User: The target is a thioredoxin-dependent peroxiredoxin, a peroxide-reducing enzyme from leotiomyceta fungi, and the binder is a nanobody.
Target sequence: MEAVAGDDTSGVGNKTGDAVDLAGFGGEVETHDGKKVTLKQLVEESEAGVVLFTYPKASTPGCTTQACLFRDGYTSLTTTGLSIYGLSSDSPKANTTFATKQKLSYTLLCDPSSTLIKAIGMQKTPKGTKRGVFVIGKDGKVLAAEAGGPQATVDIVKGVVDGMAGGKGAAGVDAAEGKKEAEVAGEVADTAATLDKTDE
Starting nanobody: QVQLQESGGGLVQPGGSLRLSCAASGDISSIRAMGWYRQSPGKQRELVATITRSGFPHHVYSVKGRFTISRENAKNAWYLQMNSLKPEDTGVYYCHAYLSGRRESWGQGTQVTVSS

Here is the predicted structure of the unmutated complex.
């Protein structure tokens, strides 16, 4: 099936709040163990939606940090039924090595043509993959789509999960206070990680 | 508060099977997800499988197809069926609950040893 049916360059589907028609969206990608899949299939198989975290290149320090944070937080990040996948333009071989060495708890998606990476707004100009996170609900609504550092991408998913869990009667002061505290903690962690990474 | 108690560990030959059980008591309604973790000597505790409150399972790649996490709501119990066991599966297996308010509860662990 060709990517022509998907509207991967329109800018619809790559921003928080967008409604995505998943038919053909992002084209076909391959799991690190060789299975051909589409985002539509992954959403259908999920309980509540899909998290795609993106990274520039498998097995590099920043990407390792990000993947391990998602590994270590997997249970907490999936309590509402989200399924987590890594996504990069690396080959299935490179991503398999990455997943095996880091004992990742989830599947890595291989998108060497960057059709899905581009569709979700994570492609760098003129080439490459941004580090970011994209979260889409079962109904095709984009719950988050942001670039950021390793910890920031995890914190965004935590925020989505908190919103999903507290949607009923969670509006108000308590939700605002939780966001404020999480933002402060996230900033401190990102700053420390950034300082470490910039020396490389 | 939630208390967790594991059972079902033991010594088994490679290729064998074990079924781990985890019984939960206390504030069951606070449980958002359950998991099984394992720890070999000198290594970090690692995730093996999770299951959401609604019963949706996830298994890490190294055990997919061999292990199955499940739940029995009537007994407030969770299970890990472990088939085709390998020496690499040896370790202490911990039941884990992720609770509301970002709290966690852990069992005391049960030893699984896979050795010929």
Where is the site?

Advisor: It centres on the target's helical Tyr74, Thr75 and Ser76 and the loop residue Thr79, with Asp33, Ser46, Glu47, Ser105 and Asp162 around them. Numbering is sequential along each chain, without an antibody scheme. All structures and effects here come from computation, not experiment. Each variant is compared with the reference, the best design so far.

User: Would you expect replacing the binder's serine 54 with aspartate to destabilise the complex?

Advisor: Yes, it is likely destabilised. Ser54, in CDR2, hydrogen-bonds to the target's Glu47. Aspartate loses that bond and puts one negative charge beside another, which may contribute to the loss.

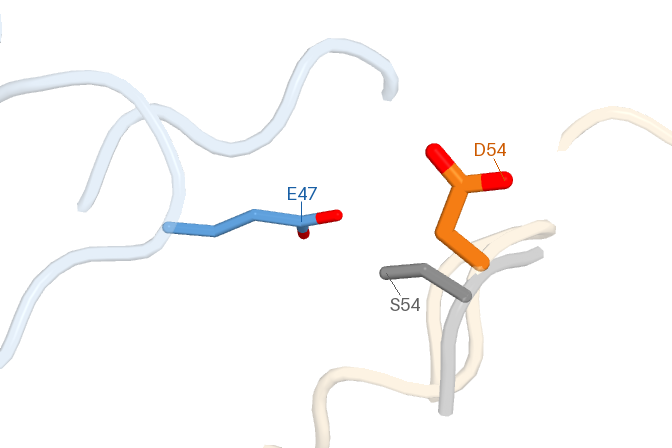
Serine 54 to aspartate beside Glu47, with the old side chain gray, the new one orange and target residues blue. These views use one predicted model apiece and draw its polar contacts as dashes; the discussion ignores those that don't recur across predictions.

User: Classify histidine 96 to glutamine as affinity-enhancing, affinity-reducing or neutral.

Advisor: Predicted neutral. Either side chain at this CDR3 position only grazes the target's Thr75. The binder's Tyr61 gains a hydrogen bond to the target's Thr107 without evident benefit, and the starting design remains the reference.

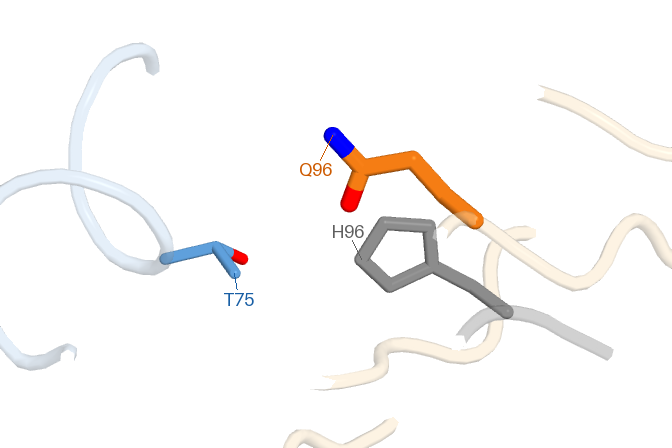
Histidine 96 to glutamine, with the target's Thr75.

User: Rate threonine 52 to phenylalanine plus arginine 102 to tyrosine as positive, negative or null for affinity.

Advisor: Strongly negative, most likely. In the reference, Thr52 in CDR2 hydrogen-bonds to the target's Glu47, and Arg102 in CDR3 forms a salt bridge with its Asp162. The variant has no reliable pose, so its contacts are unknown. Lost charge at 102 or added bulk at 52 could be responsible.

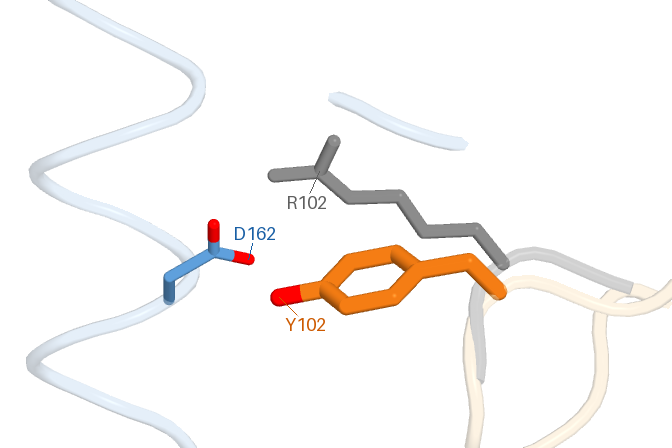
Arginine 102 to tyrosine, laid onto the earlier pose, with the target's Asp162.

User: Would changing both arginine 102 and arginine 103 to lysine destabilise the complex?

Advisor: No, it is likely stabilised. Lys102 stays positive and keeps the salt bridge to the target's Asp162, while its CDR3 neighbour at 103 has no steady contact before or after. The pose moves, but the contacts do not explain the gain. This variant becomes the reference.

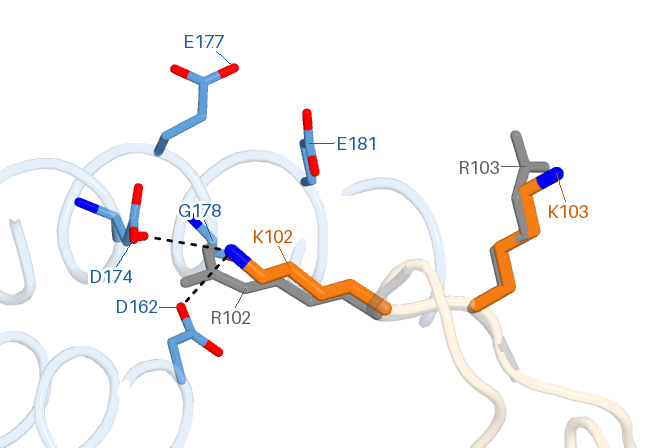
Arginines 102 and 103 to lysine, with the old binder laid onto the new pose, near the target's Asp162, Asp174, Glu177 and Glu181.

User: How would you classify histidine 58 to leucine with tyrosine 98 to asparagine?

Advisor: Strongly affinity-reducing, by prediction. His58 in CDR2 packs against the target's Tyr74 and hydrogen-bonds to both it and the Ser105 backbone. Tyr98 in CDR3 lies against the target's Ser76 and Thr79. Leucine's side chain cannot make those bonds, and asparagine offers less packing surface. Either could explain why no dependable pose emerges.

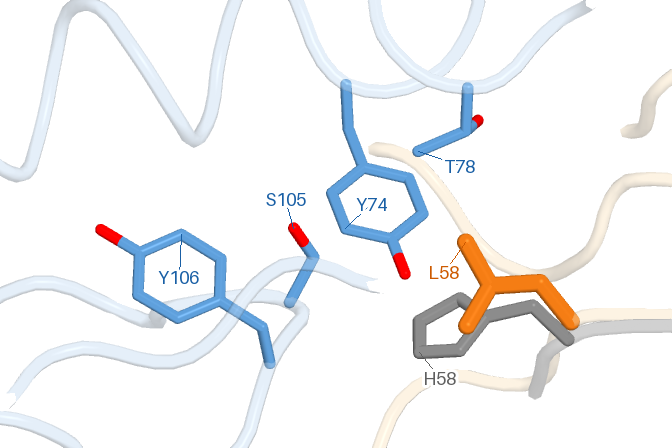
Histidine 58 to leucine, laid onto the earlier pose, with the target's Tyr74, Thr78, Ser105 and Tyr106.

User: Rate tyrosine 98 to threonine with glutamate 104 to aspartate.

Advisor: Very negative, most likely, and the binder's placement becomes uncertain. Glu104 in CDR3 has no steady target contact, so suspicion falls on losing the ring that covers the target's Ser76 and Thr79. A shorter residue at 104 could still alter the loop.

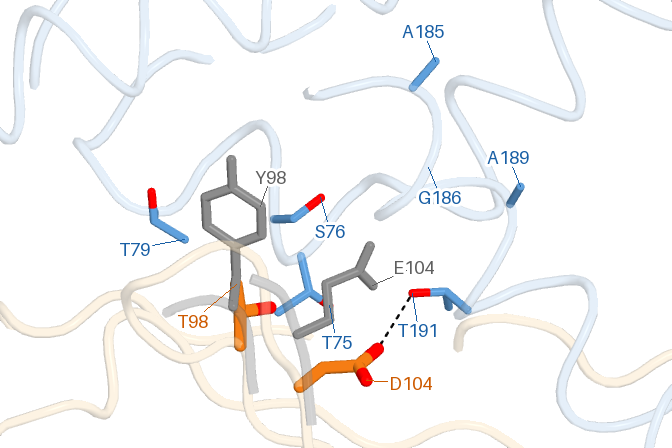
Tyrosine 98 to threonine and glutamate 104 to aspartate, with target residues including Thr75, Ser76 and Thr79.

User: Would you expect threonine 52 to isoleucine with lysine 102 to arginine to destabilise the complex?

Advisor: No, it is likely stabilised. The pose adjusts, and position 52 trades its hydrogen bond to the target's Glu47 for packing against Thr79, whose methyl group plausibly suits isoleucine. Arg102 bridges to the target's Asp162 as lysine does. Neither replacement can take sole credit, and both enter the reference, which keeps Lys103.

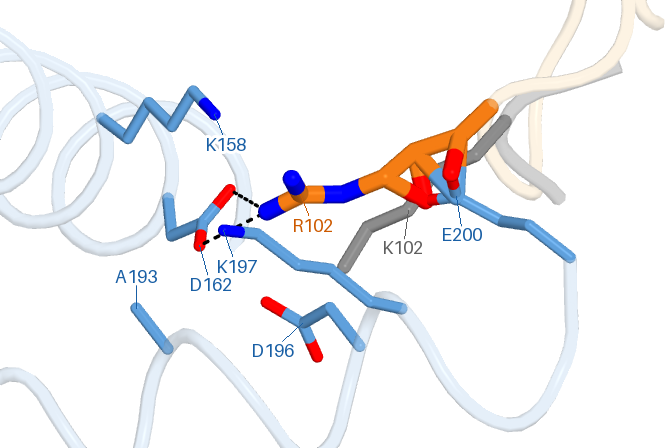
Lysine 102 to arginine, with the old binder laid onto the new pose, among target residues including Asp162, Asp196 and Glu200.

User: Classify tyrosine 98 to proline with glycine 101 to arginine.

Advisor: Predicted affinity-reducing. In an altered pose, Pro98 still meets the target's Ser76 and Thr79 and adds Thr75. Position 101, previously without a steady contact, now brushes the target's Lys180. The contacts give no clear cause, though adding proline and removing glycine could both constrain CDR3 unfavourably.

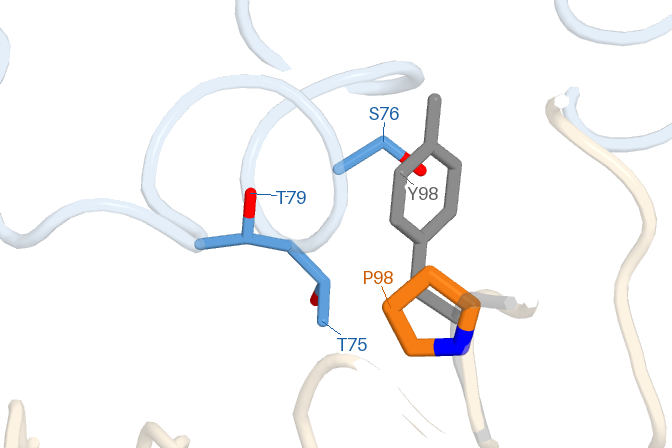
Tyrosine 98 to proline, with the old binder laid onto the new pose, beside the target's Thr75, Ser76 and Thr79.

User: How do you rate tyrosine 98 to lysine with arginine 102 to asparagine?

Advisor: Most likely a large negative, with no trustworthy pose. A flexible, charged chain replaces the ring on the target's Ser76 and Thr79, and neutral asparagine cannot form the salt bridge with its Asp162. The two effects cannot be separated.

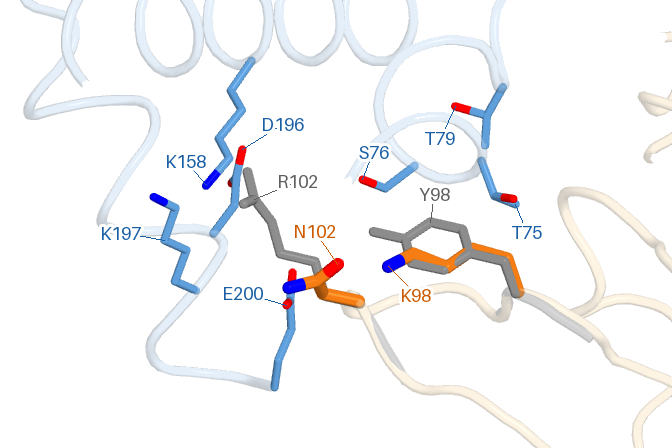
Tyrosine 98 to lysine and arginine 102 to asparagine, laid onto the earlier pose, with target residues including Ser76, Thr79 and Asp196.

User: Would isoleucine 52 to leucine with phenylalanine 56 to arginine destabilise the complex?

Advisor: Yes, likely by a lot. Leu52 still rests against the target's Thr79. In CDR2, Arg56 keeps phenylalanine's packing partners, the target's Ser46 and Glu47, and adds a hydrogen bond to its Glu45 backbone. The pose changes, and the binder's Glu46 gains a salt bridge with the target's Lys103. These contacts do not account for the loss; side-chain shape may matter more than extra polar bonds.

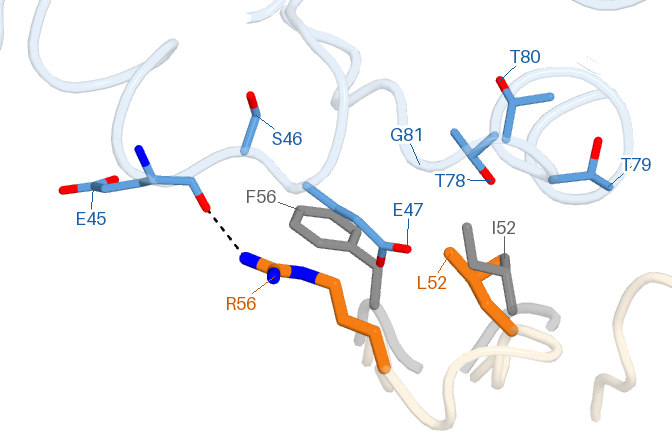
Phenylalanine 56 to arginine and isoleucine 52 to leucine, with target residues including Glu45, Ser46, Glu47 and Thr79.

User: Classify histidine 58 to tyrosine with tyrosine 98 to phenylalanine.

Advisor: Sharply affinity-reducing in the prediction, which yields no reliable pose although both positions stay aromatic. Tyrosine may be too long to reproduce histidine's bonds to the target's Tyr74 and Ser105. Phenylalanine lacks only a hydroxyl, but its part in the loss is unresolved.

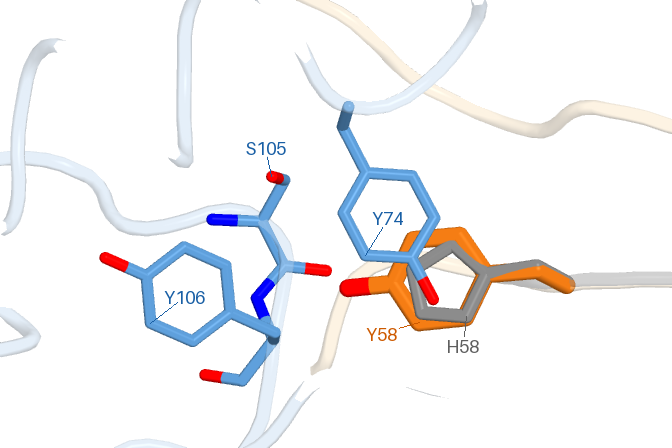
Histidine 58 to tyrosine, laid onto the earlier pose, with the target's Tyr74, Ser105 and Tyr106.

User: Rate serine 54 to asparagine.

Advisor: Strongly negative, most likely. Asparagine hydrogen-bonds to the target's Glu47 just as serine does, yet the pose moves. Since neutral asparagine and charged aspartate both fare poorly, repulsion cannot be the whole explanation. The position may need a small side chain.

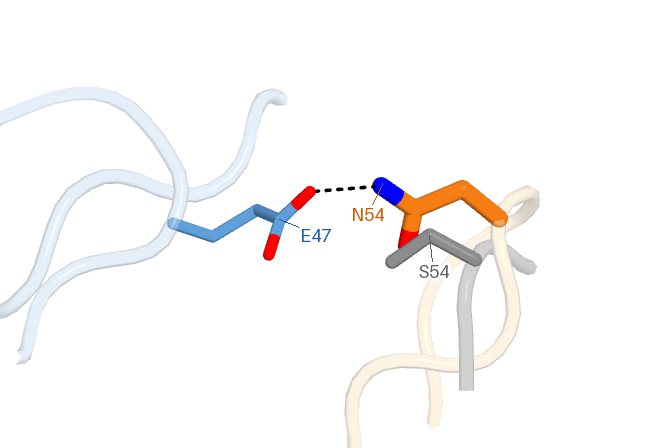
Serine 54 to asparagine, with the target's Glu47.

User: Would you expect arginine 32 to leucine to destabilise the complex?

Advisor: No, it is likely stabilised. This CDR1 position packs against the target's Thr79 before and after, with some movement of the pose. Arginine has no salt bridge here, so leucine plausibly supplies the packing without the cost of partly burying a charge. Leu32 joins the reference.

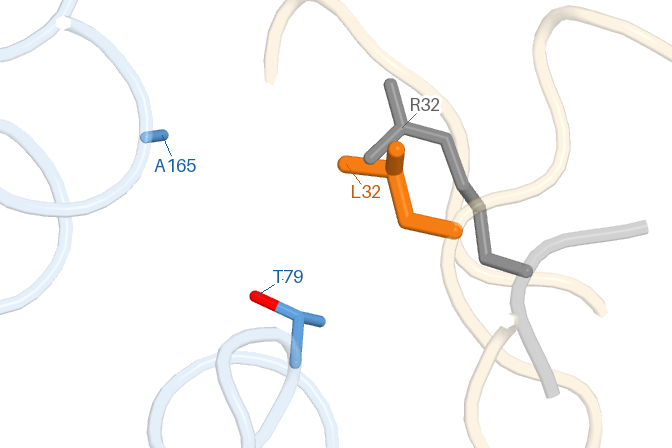
Arginine 32 to leucine, with the target's Thr79 and Ala165.

User: Classify phenylalanine 56 to methionine.

Advisor: Predicted affinity-reducing. Phenylalanine lies against the target's Ser46 and Glu47, whereas methionine, in a changed pose, only skims Glu47. A hydrogen bond gained between the binder's Tyr61 and the target's Thr107 does not compensate. The flat ring seems to fit better than a flexible chain.

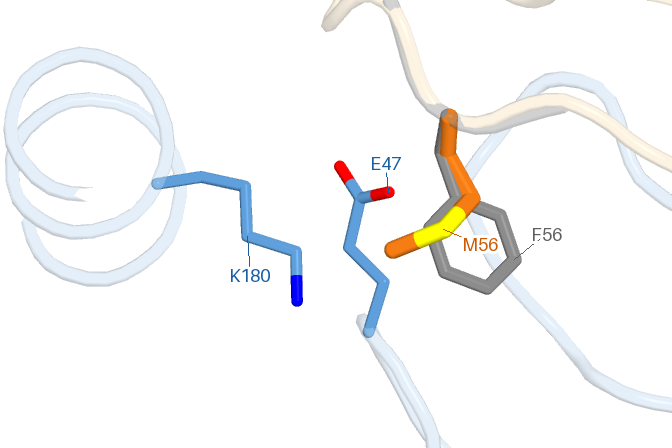
Phenylalanine 56 to methionine, with the old binder laid onto the new pose, near the target's Glu47 and Lys180.

User: Rate serine 54 to asparagine with arginine 102 to histidine.

Advisor: Heavily negative, most likely. Ser54 has only slight contact with the target's Glu47 in this reference; asparagine packs against it and hydrogen-bonds to it as the pose moves. Shorter, mostly uncharged histidine loses the salt bridge and hardly reaches the target's Asp162. Asn54 is already unfavourable alone, so histidine's share is unclear.

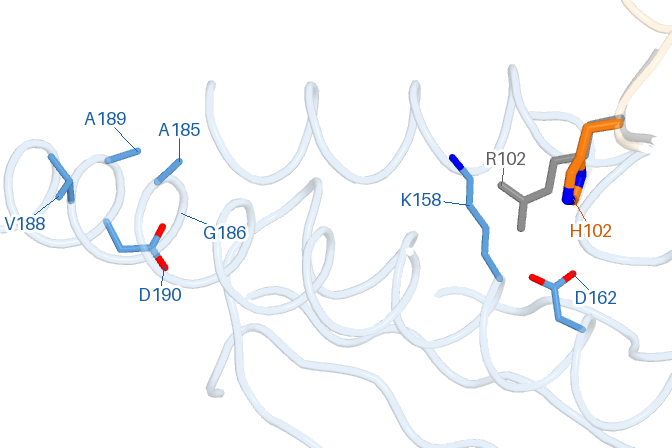
Arginine 102 to histidine, with target residues including Lys158, Asp162 and Asp190.

User: Which design is best overall?

Advisor: The one combining arginine 32 to leucine, threonine 52 to isoleucine and arginine 103 to lysine. It is predicted to bind far better than the start, with a confidently modelled interface.
Final sequence: QVQLQESGGGLVQPGGSLRLSCAASGDISSILAMGWYRQSPGKQRELVATIIRSGFPHHVYSVKGRFTISRENAKNAWYLQMNSLKPEDTGVYYCHAYLSGRKESWGQGTQVTVSS

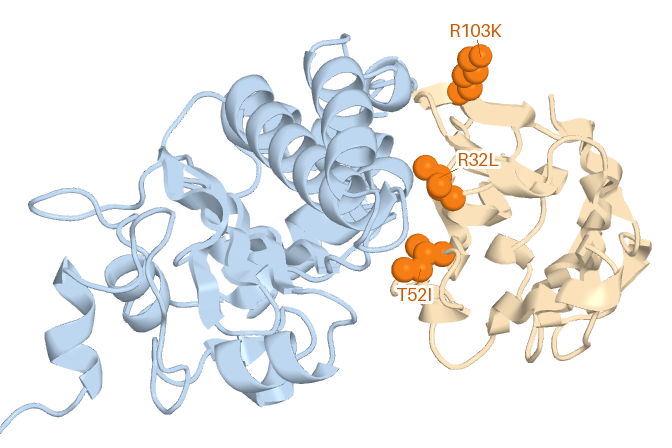
The final complex, with the target pale blue, the binder pale orange and the side chains that differ from the start as orange spheres.

User: What does this target want from a binder?

Advisor: The predictions favour nonpolar packing around the target's Thr79, from leucine at binder position 32 and isoleucine at 52. They also favour Phe56 against the target's Ser46 and Glu47, a small serine at 54, and arginine or lysine at 102 facing its Asp162. His58, on the target's Tyr74 and Ser105, and Tyr98, on its Ser76 and Thr79, look worth keeping, although their replacements all come paired with others.

The binder's framework contributes too, with no variants to test it: Tyr37 hydrogen-bonds to the target's Thr75, while Leu47, Val60 and Tyr61 pack against its Tyr74, Ser105 and Asp33 respectively.

The predictions argue against aspartate or asparagine at 54, losing the ring at 56 and, less directly, removing the positive charge at 102. Here, an extra hydrogen bond or salt bridge does not by itself signal better predicted binding.